Interviewer: What is the target, and where does the binder sit?

Designer: It is a predicted DNA-binding protein from Pseudomonadota with an XRE-type helix-turn-helix domain. Our 92-residue minibinder lies along its N-terminal strand and against neighbouring helices and loops. The structures and all effects on binding are computed, with nothing measured.

Interviewer: The target sequence is: MEVQTFDDVFDALANTPAEAASMKARADLLGALVAHVKSWGVTQEVAAVRLGVTRPRINDLLRGKLGKFSLDALVDMATAAGLKLEIRIAEAA

The starting binder is: MRKFRIKVKMLKKDFELVREILKNYNLVKFRDAKVIVGEDFYEFVFIGDYTLEEMEERKEKLAEFIVEELREKAYGEEYKEGDGLEVILEED

Folding the sequences together gives this model.
């Protein structure tokens, strides 16, 4: 029996470092967006109107269906939600 | 704080499909992961610093997502947890 341990769940799942980085970025943004939307305390219908998307789209978001959201889509939704996005870049290691 | 872990165990034939399914779910709330390779199975172990209630909710939602995807992509509506997939919540 072989055990491998990873410091980040996406490193265990991704085929390449680039894929892992993309998954991490989308997951972080999706999580922040979900938290923000939940803070509104409104129905999915109202949230959909606020973000300019369909109610099924909000359902997918709130259920954490990461595969349904590109980074571009998440940026669009975050902007519609009134979030200000700041991107920081540093050298790895 | 008490640590809990969610174990996703699958038959070897399902490994690639379940791994792809997991890539499409937001697992950002889990920081540590282990992959266990047994003789007849694979197992992903996700560890989180959350309350038991929070981890139970996360475990239920994750299991539901994986089963829904397995039904849609491979096995049809009759597939259920226990037909080769096990999702278990344990205290670390």
């Amino acid at each position: 029996m072989e055990v491998q341990t990873f410091d980040d769940v996406f490193d265990a799942l991704a085929n390449t470092p680039a894929e892992a980085a993309s998954m991490k970025a989308r997951a972080d943004l999706l999580g922040a967006l979900v938290a923000h939307v939940k803070s509104w305390g409104v129905t999915q219908e109202v949230a959909a109107v606020r973000l300019g998307v369909t109610r099924p789209r909000i359902n997918d978001l709130l259920r954490g269906k990461l595969g349904k959201f590109s980074l571009d889509a998440l940026v669009d939704m975050a902007t519609a939600a009134g979030l200000k996005l700041e991107i920081r870049i540093a050298e790895a290691a | 704080m008490r640590k809990f872990r969610i174990k996703v165990k699958m038959l070897k034939k399902d490994f690639e499909l379940v791994r792809e399914i997991l890539k499409n779910y937001n697992l950002v709330k889990f920081r540590d992961a282990k992959v266990i390779v047994g003789e007849d199975f694979y197992e992903f172990v996700f560890i989180g610093d959350y309350t038991l209630e929070e981890m139970e909710e996360r475990k239920e939602k994750l299991a539901e997502f994986i089963v829904e995807e397995l039904r849609e992509k491979a096995y049809g509506e009759e597939y259920k947890e226990g037909d080769g997939l096990e999702v278990i919540l344990e205290e670390d």

Each round builds on the best design so far, the baseline. What comes of the first, changing binder alanine 33 to lysine, valine 35 to phenylalanine and phenylalanine 41 to tryptophan?

Designer: Ala33 and Val35 form backbone hydrogen bonds with target Phe6 and Gln4 and rest on Val9 and Phe6, respectively. Phe41 grazes target Met1. Computed binding goes down sharply, with no reliable placement of the binder. Larger side chains may crowd the paired strands, though no single change can be blamed.

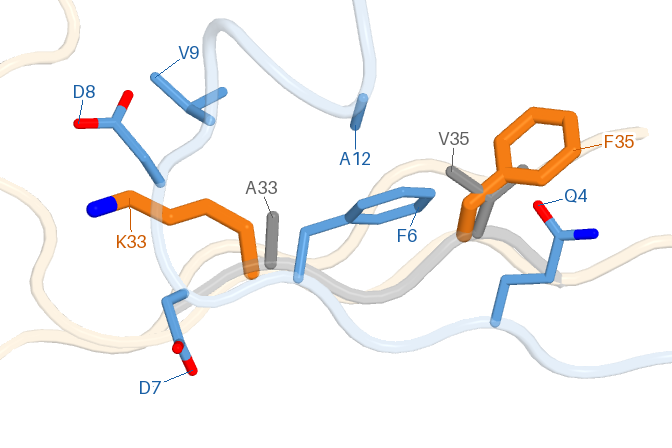
Binder alanine 33 to lysine and valine 35 to phenylalanine, with old side chains gray, new ones orange and target residues, including Gln4, Phe6 and Val9, blue. Here and below, any dashes link polar atoms that lie close in one sampled model; some don't hold up in repeat predictions, and the text doesn't count them.

Interviewer: What about asparagine 26 to serine?

Designer: This binder loop residue hydrogen-bonds to the backbone of target Ala27, touches Ala27, Leu30 and Gly64, and shares a backbone hydrogen bond with Gly64. Computed binding holds about level, so the baseline stays. Serine keeps only the Gly64 contacts, suggesting that the others add little.

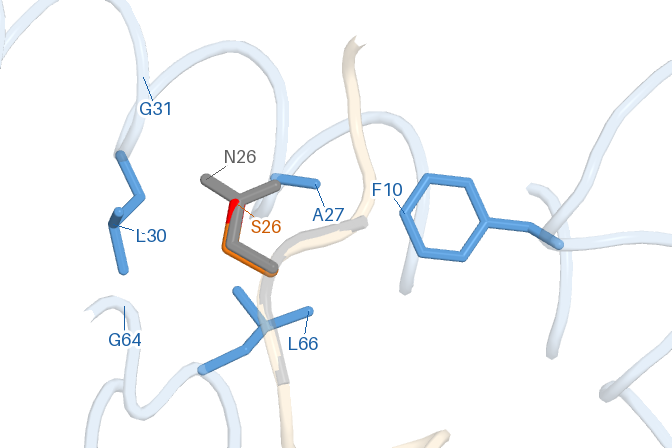
Asparagine 26 to serine, near target Ala27, Leu30 and Gly64.

Interviewer: Round three changes arginine 19 to isoleucine, arginine 31 to tryptophan and phenylalanine 44 to valine. What happens?

Designer: Arg19 and Phe44 both lean on target Leu13, and Arg19 hydrogen-bonds to its backbone and to Asn15. Arg31 bonds backbone to backbone with target Asp8. Computed binding goes down, and the complex becomes uncertain. Thinner packing around Leu13 is one possible cause, but the tryptophan could also contribute.

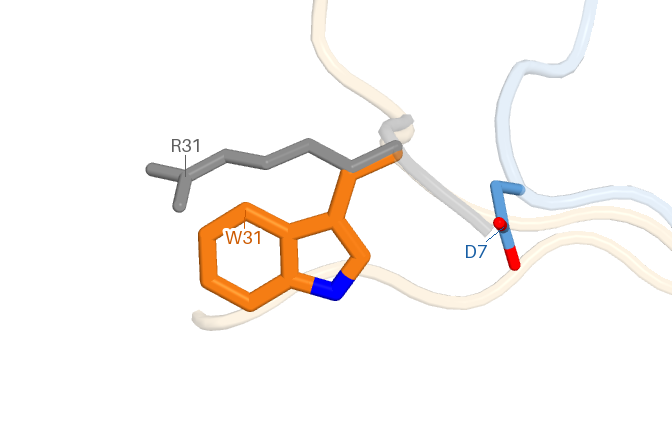
Arginine 31 to tryptophan, beside target Asp7.

Interviewer: And asparagine 26 to serine together with lysine 61 to methionine?

Designer: Asn26 touches target Ala27, Leu30 and Gly64, while Lys61, in the binder's second helix, has no lasting contact. Computed binding is essentially unchanged, and neither change is kept. Ser26 holds on to Gly64, Met61 meets target Arg63, and binder Tyr25 gains contact with Gly64 and a hydrogen bond to Arg63's backbone. These additions bring no evident net benefit.

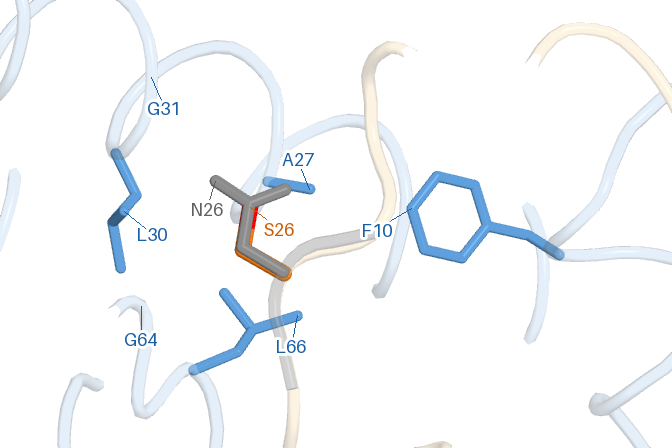
Asparagine 26 to serine, with target Ala27, Leu30 and Gly64 around it.

Interviewer: How does arginine 31 to lysine fare?

Designer: Arg31, in the binder's second strand, has that backbone bond to target Asp8. Computed binding stays about the same, and the baseline stands. Lysine only brushes target Asp7, Asp8 and Val9, so the bond seems dispensable, at least with the positive charge preserved.

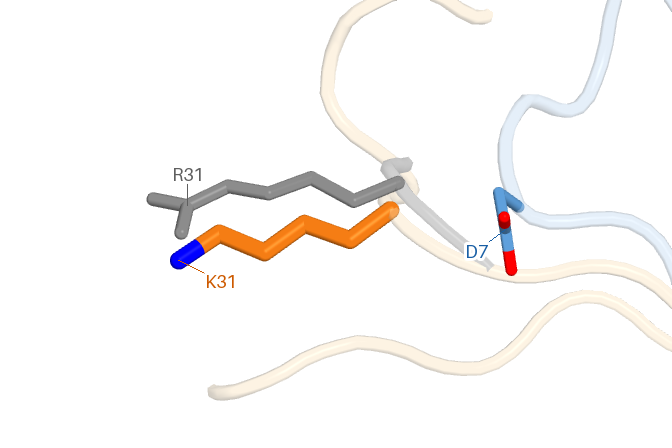
Arginine 31 to lysine, next to target Asp7.

Interviewer: What follows from asparagine 24 to phenylalanine and asparagine 26 to glutamine?

Designer: Asn24, at the end of the binder's first helix, makes backbone hydrogen bonds with target Leu66 and Gly67 and sits against Gly67. Asn26 reaches target Ala27, Leu30 and Gly64. Computed binding goes down, leaving no trustworthy arrangement to inspect. This close approach of backbones may have little room for larger side chains.

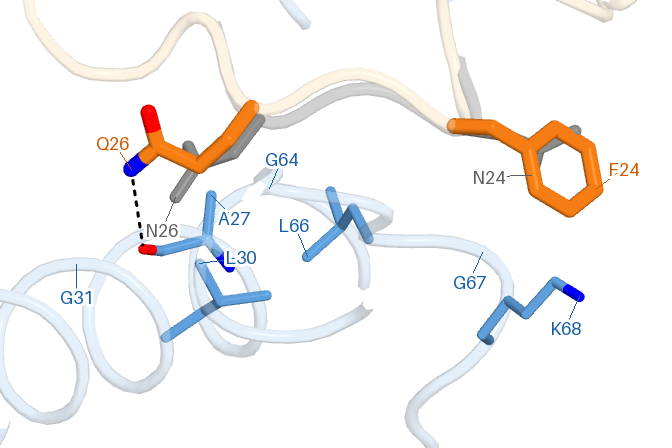
Asparagine 24 to phenylalanine and asparagine 26 to glutamine, near target Ala27, Gly64, Leu66 and Gly67.

Interviewer: Round seven brings glutamate 20 to glutamine, leucine 22 to tyrosine and phenylalanine 44 to histidine. With what result?

Designer: Glu20 has no stable partner on the target, while Leu22 and Phe44 press against target Leu13. Computed binding falls, and the binder's position is unclear. Polar groups probably suit that hydrophobic cluster poorly, although the three effects cannot be separated.

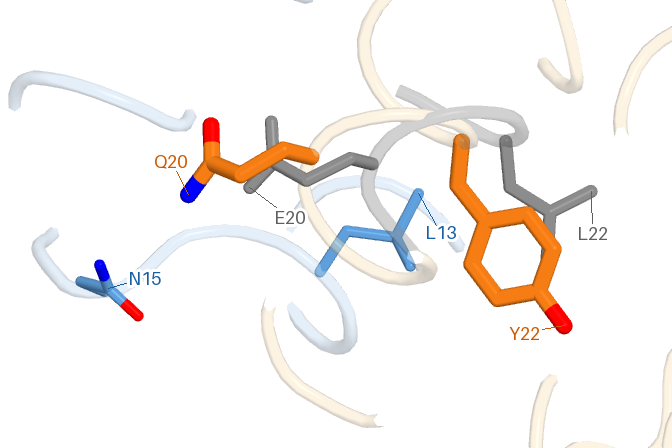
Leucine 22 to tyrosine and glutamate 20 to glutamine, with target Leu13 and Asn15.

Interviewer: What about alanine 33 to glutamate with valine 35 to serine?

Designer: Both originals pair with the target's strand, Ala33 covering its Val9 and Val35 its Phe6. There is a large drop in computed binding, and no dependable complex emerges. Backbone bonds remain chemically possible, so the likely trouble is putting charged or polar side chains against a nonpolar surface.

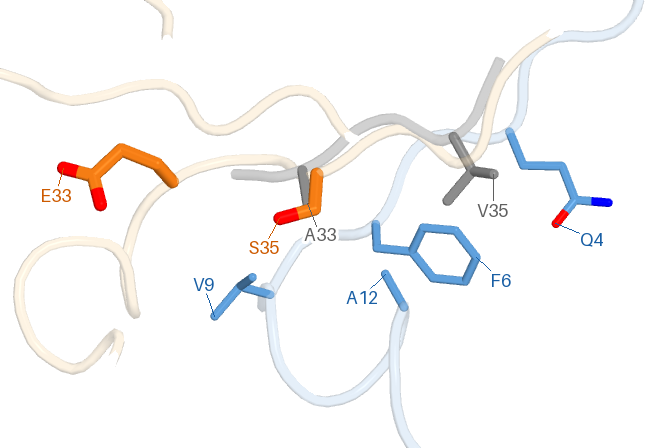
Alanine 33 to glutamate and valine 35 to serine, laid onto the earlier design's pose near target Gln4, Phe6, Val9 and Ala12.

Interviewer: And tyrosine 50 to methionine?

Designer: Tyr50 lies in a binder loop without sustained target contact. Computed binding hardly moves, so the change is not adopted in this round. Met50 also stays clear of the target, though binder Val28 picks up contact with target Phe10.

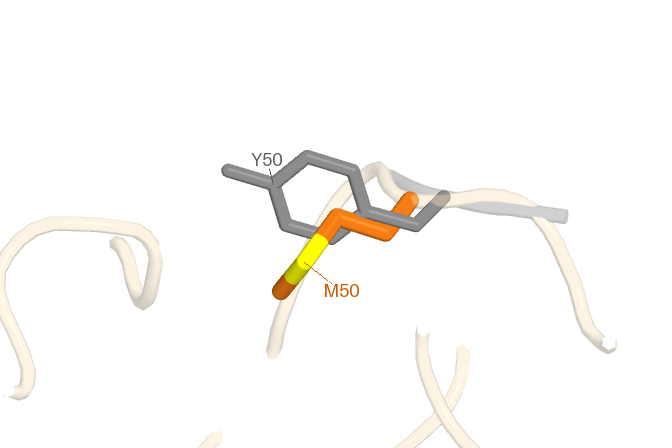
Tyrosine 50 to methionine, with no target residue close enough to draw.

Interviewer: Round ten combines asparagine 26 to serine, arginine 31 to tyrosine and aspartate 32 to lysine. How does it compare?

Designer: Asn26 contacts target Ala27, Leu30 and Gly64, Arg31 bonds to the backbone of target Asp8, and Asp32 sits near another negative charge, target Asp7. Computed binding goes up, and all three changes enter the baseline. Ser26 retains Gly64, Tyr31 skims Asp7 and Asp8, and Lys32 rests on target Thr5, while binder Leu27 loses its packing against target Phe10. Relief of charge repulsion is a plausible reason, since the serine alone is neutral, but the lysine's share cannot be separated from the others'.

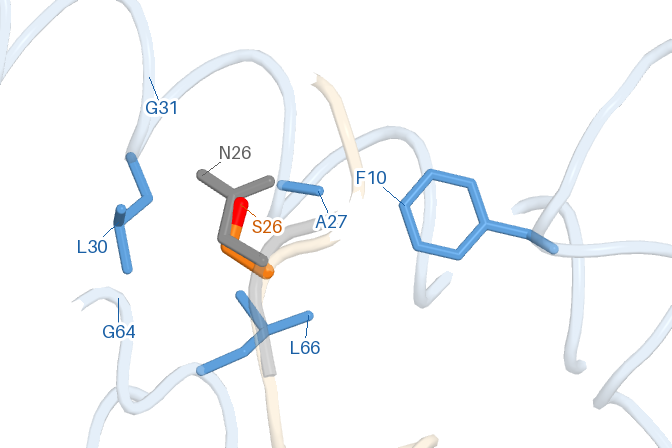
Asparagine 26 to serine, among target Phe10, Ala27, Leu30 and Gly64.

Interviewer: From there, what do phenylalanine 41 to leucine and phenylalanine 65 to leucine do?

Designer: In this baseline, Phe41 lies against target Met1 and Phe65 against target Lys65. Computed binding goes down, so both rings stay. Neither leucine keeps a steady contact, and binder Glu68 loses its salt bridge to target Arg63, although binder Leu27 gains contact with target Val9. The smaller side chains probably lack the reach of the rings.

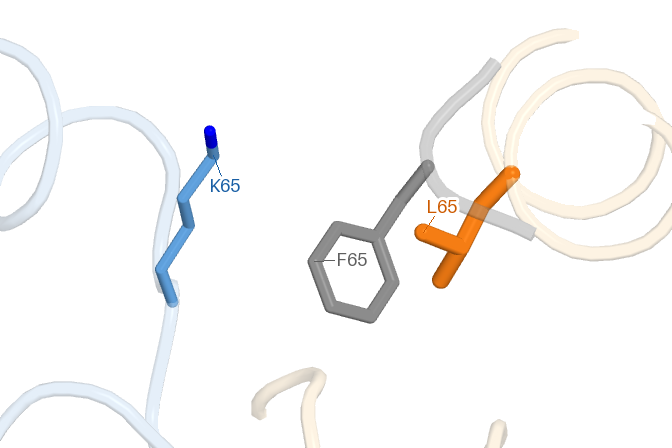
Phenylalanine 65 to leucine, beside target Lys65.

Interviewer: What does tyrosine 50 to methionine do on this baseline?

Designer: Tyr50 still has no steady hold on the target. Computed binding goes up, and Met50 is carried forward. It makes no steady contact either, so the contacts don't explain the gain. The same change is neutral in round nine, suggesting that its effect depends on the surrounding sequence.

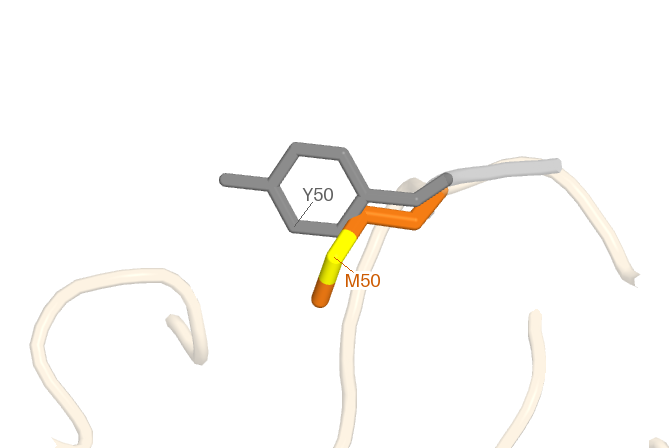
Tyrosine 50 to methionine, with no target residue within drawing distance.

Interviewer: How about arginine 19 to lysine?

Designer: Here Arg19 lies on target Leu13 and hydrogen-bonds to Asn15 and the backbones of Leu13 and Ala14. Computed binding is about even, and arginine stays. Lysine keeps just the Leu13 packing, which hints that a long, positively charged side chain can serve without those hydrogen bonds.

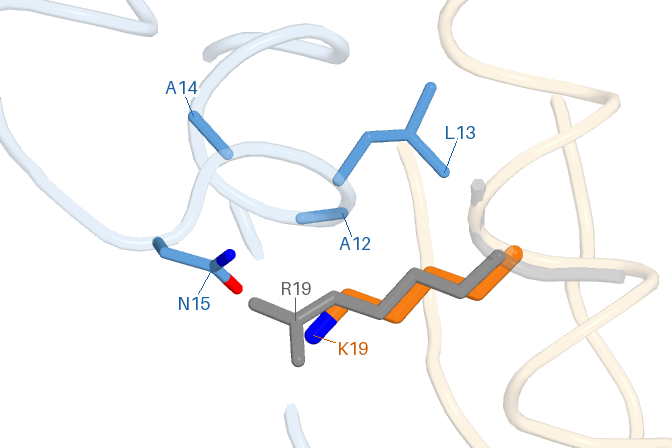
Arginine 19 to lysine, near target Ala12, Leu13, Ala14 and Asn15.

Interviewer: Round fourteen has arginine 19 to serine, asparagine 24 to tyrosine and leucine 27 to valine. What is the prediction?

Designer: Arg19 engages target Leu13 through Asn15, Asn24 bonds to the backbones of target Leu66 and Gly67, and Leu27 lightly touches target Val9, Phe10 and Leu13. Computed binding goes down steeply, with no convincing docking. Lost packing at 19, extra bulk at 24 or a branched, shorter residue at 27 could each contribute.

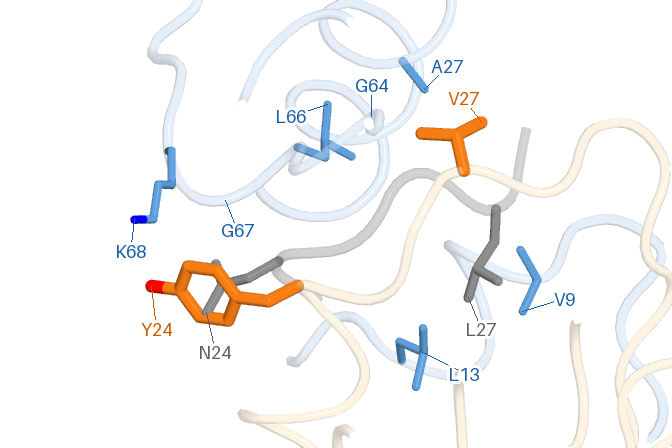
Asparagine 24 to tyrosine and leucine 27 to valine, near target Val9, Leu13, Leu66 and Gly67.

Interviewer: And lysine 23 to tryptophan with leucine 27 to valine?

Designer: Lys23, in the first helix, stretches across target Leu13, Glu19 and Met23, forming a salt bridge with Glu19. Leu27 has those same light contacts. Computed binding again drops a long way, and the binder cannot be placed reliably. Tryptophan cannot make the salt bridge, but Val27 appears in both this round and the previous one, so it is also suspect.

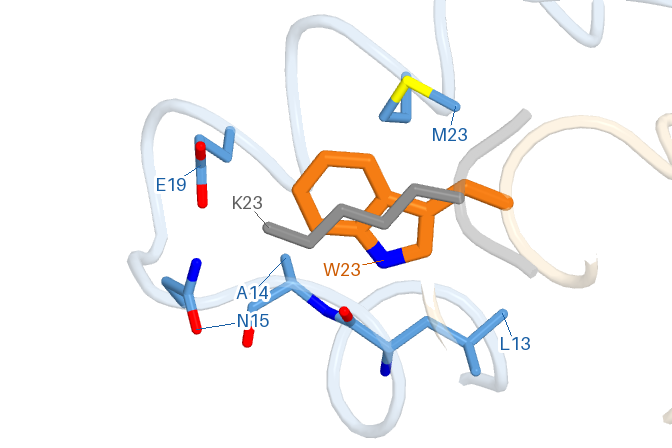
Lysine 23 to tryptophan, with target Leu13, Glu19 and Met23.

Interviewer: What comes of tyrosine 25 to phenylalanine and lysine 61 to methionine?

Designer: Tyr25, in a loop, grazes target Arg63, Gly64 and Leu66, and Lys61 has no regular partner. Computed binding goes up, making this the baseline. Phe25 keeps the light contacts and Met61 settles against Arg63, while binder Glu68 loses its salt bridge to that arginine. Replacing a positive charge with a nonpolar chain beside Arg63 may help. Yet Met61 brings no gain in round four, so Phe25 or the other intervening changes may matter too.

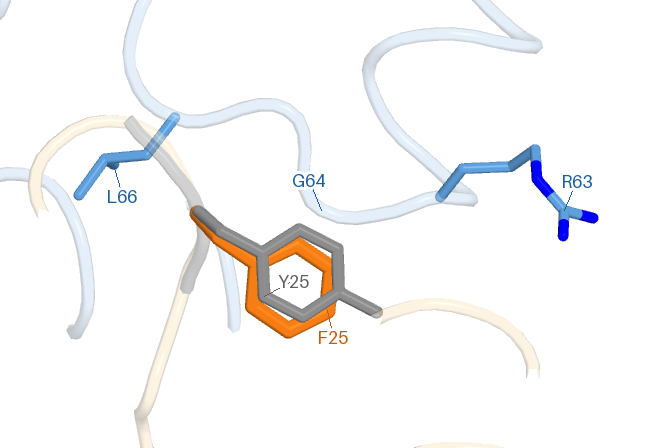
Tyrosine 25 to phenylalanine, beside target Arg63, Gly64 and Leu66.

Interviewer: And tyrosine 79 to phenylalanine?

Designer: Tyr79 is a loop residue with no consistent target contact. Computed binding is much the same, so tyrosine remains. Phe79 makes no steady contact either, and binder Arg19 loses its bond to the backbone of target Ala14 at no apparent cost.

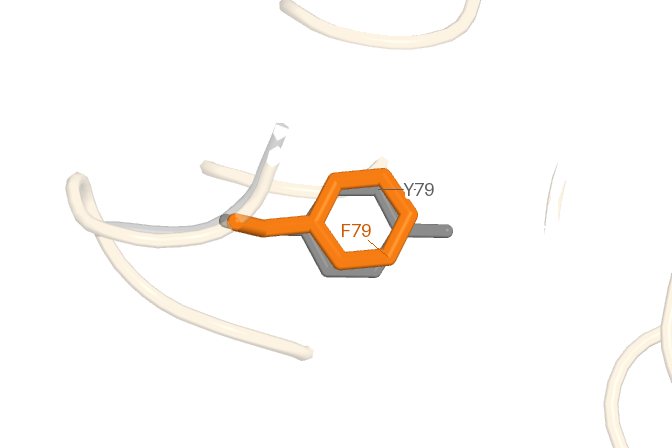
Tyrosine 79 to phenylalanine, with no target residue near enough to show.

Interviewer: Which design comes out best overall?

Designer: The one from round sixteen, carrying Phe25, Ser26, Tyr31, Lys32, Met50 and Met61. Its computed binding is far above the starting design's, and its interface is predicted with confidence.

Its sequence is: MRKFRIKVKMLKKDFELVREILKNFSLVKFYKAKVIVGEDFYEFVFIGDMTLEEMEERKEMLAEFIVEELREKAYGEEYKEGDGLEVILEED

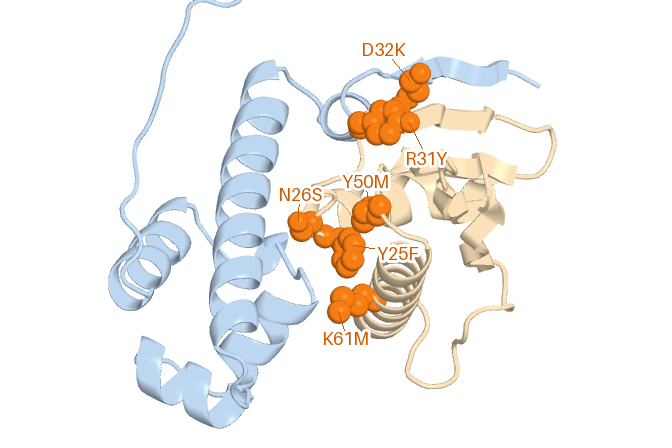
The whole final complex, with the target pale blue, the binder pale orange and the side chains that differ from the start as orange spheres.

Interviewer: So what does this target want from a binder?

Designer: The predictions favor a strand whose Ala33, Val35 and Val37 pair with the backbone of target Phe6, Gln4 and Glu2, with compact, nonpolar side chains at 33 and 35. They also favor hydrophobic cover for target Leu13 and Val9, supplied by binder Leu22, Phe44 and Phe46. Long, positive residues suit positions 19 and 23, the latter bridging to target Glu19.

Binder positions 24 and 26 hold the backbone of target Gly64, Leu66 and Gly67, and small polar residues fit there. Phenylalanines at 41 and 65 reach target Met1 and Lys65. In the best design, binder Met61 lies on target Arg63, while binder Glu57, Glu64 and Glu68 form salt bridges with target Lys38, Arg63 and Lys65.

The cautions come mostly from combined changes, so they are tentative for any one position. The predictions favor avoiding bulk or polarity at 33 and 35, polar rings at 22 and 44, larger residues at 23, 24 and 26, valine at 27, and a negative charge at 32 beside target Asp7.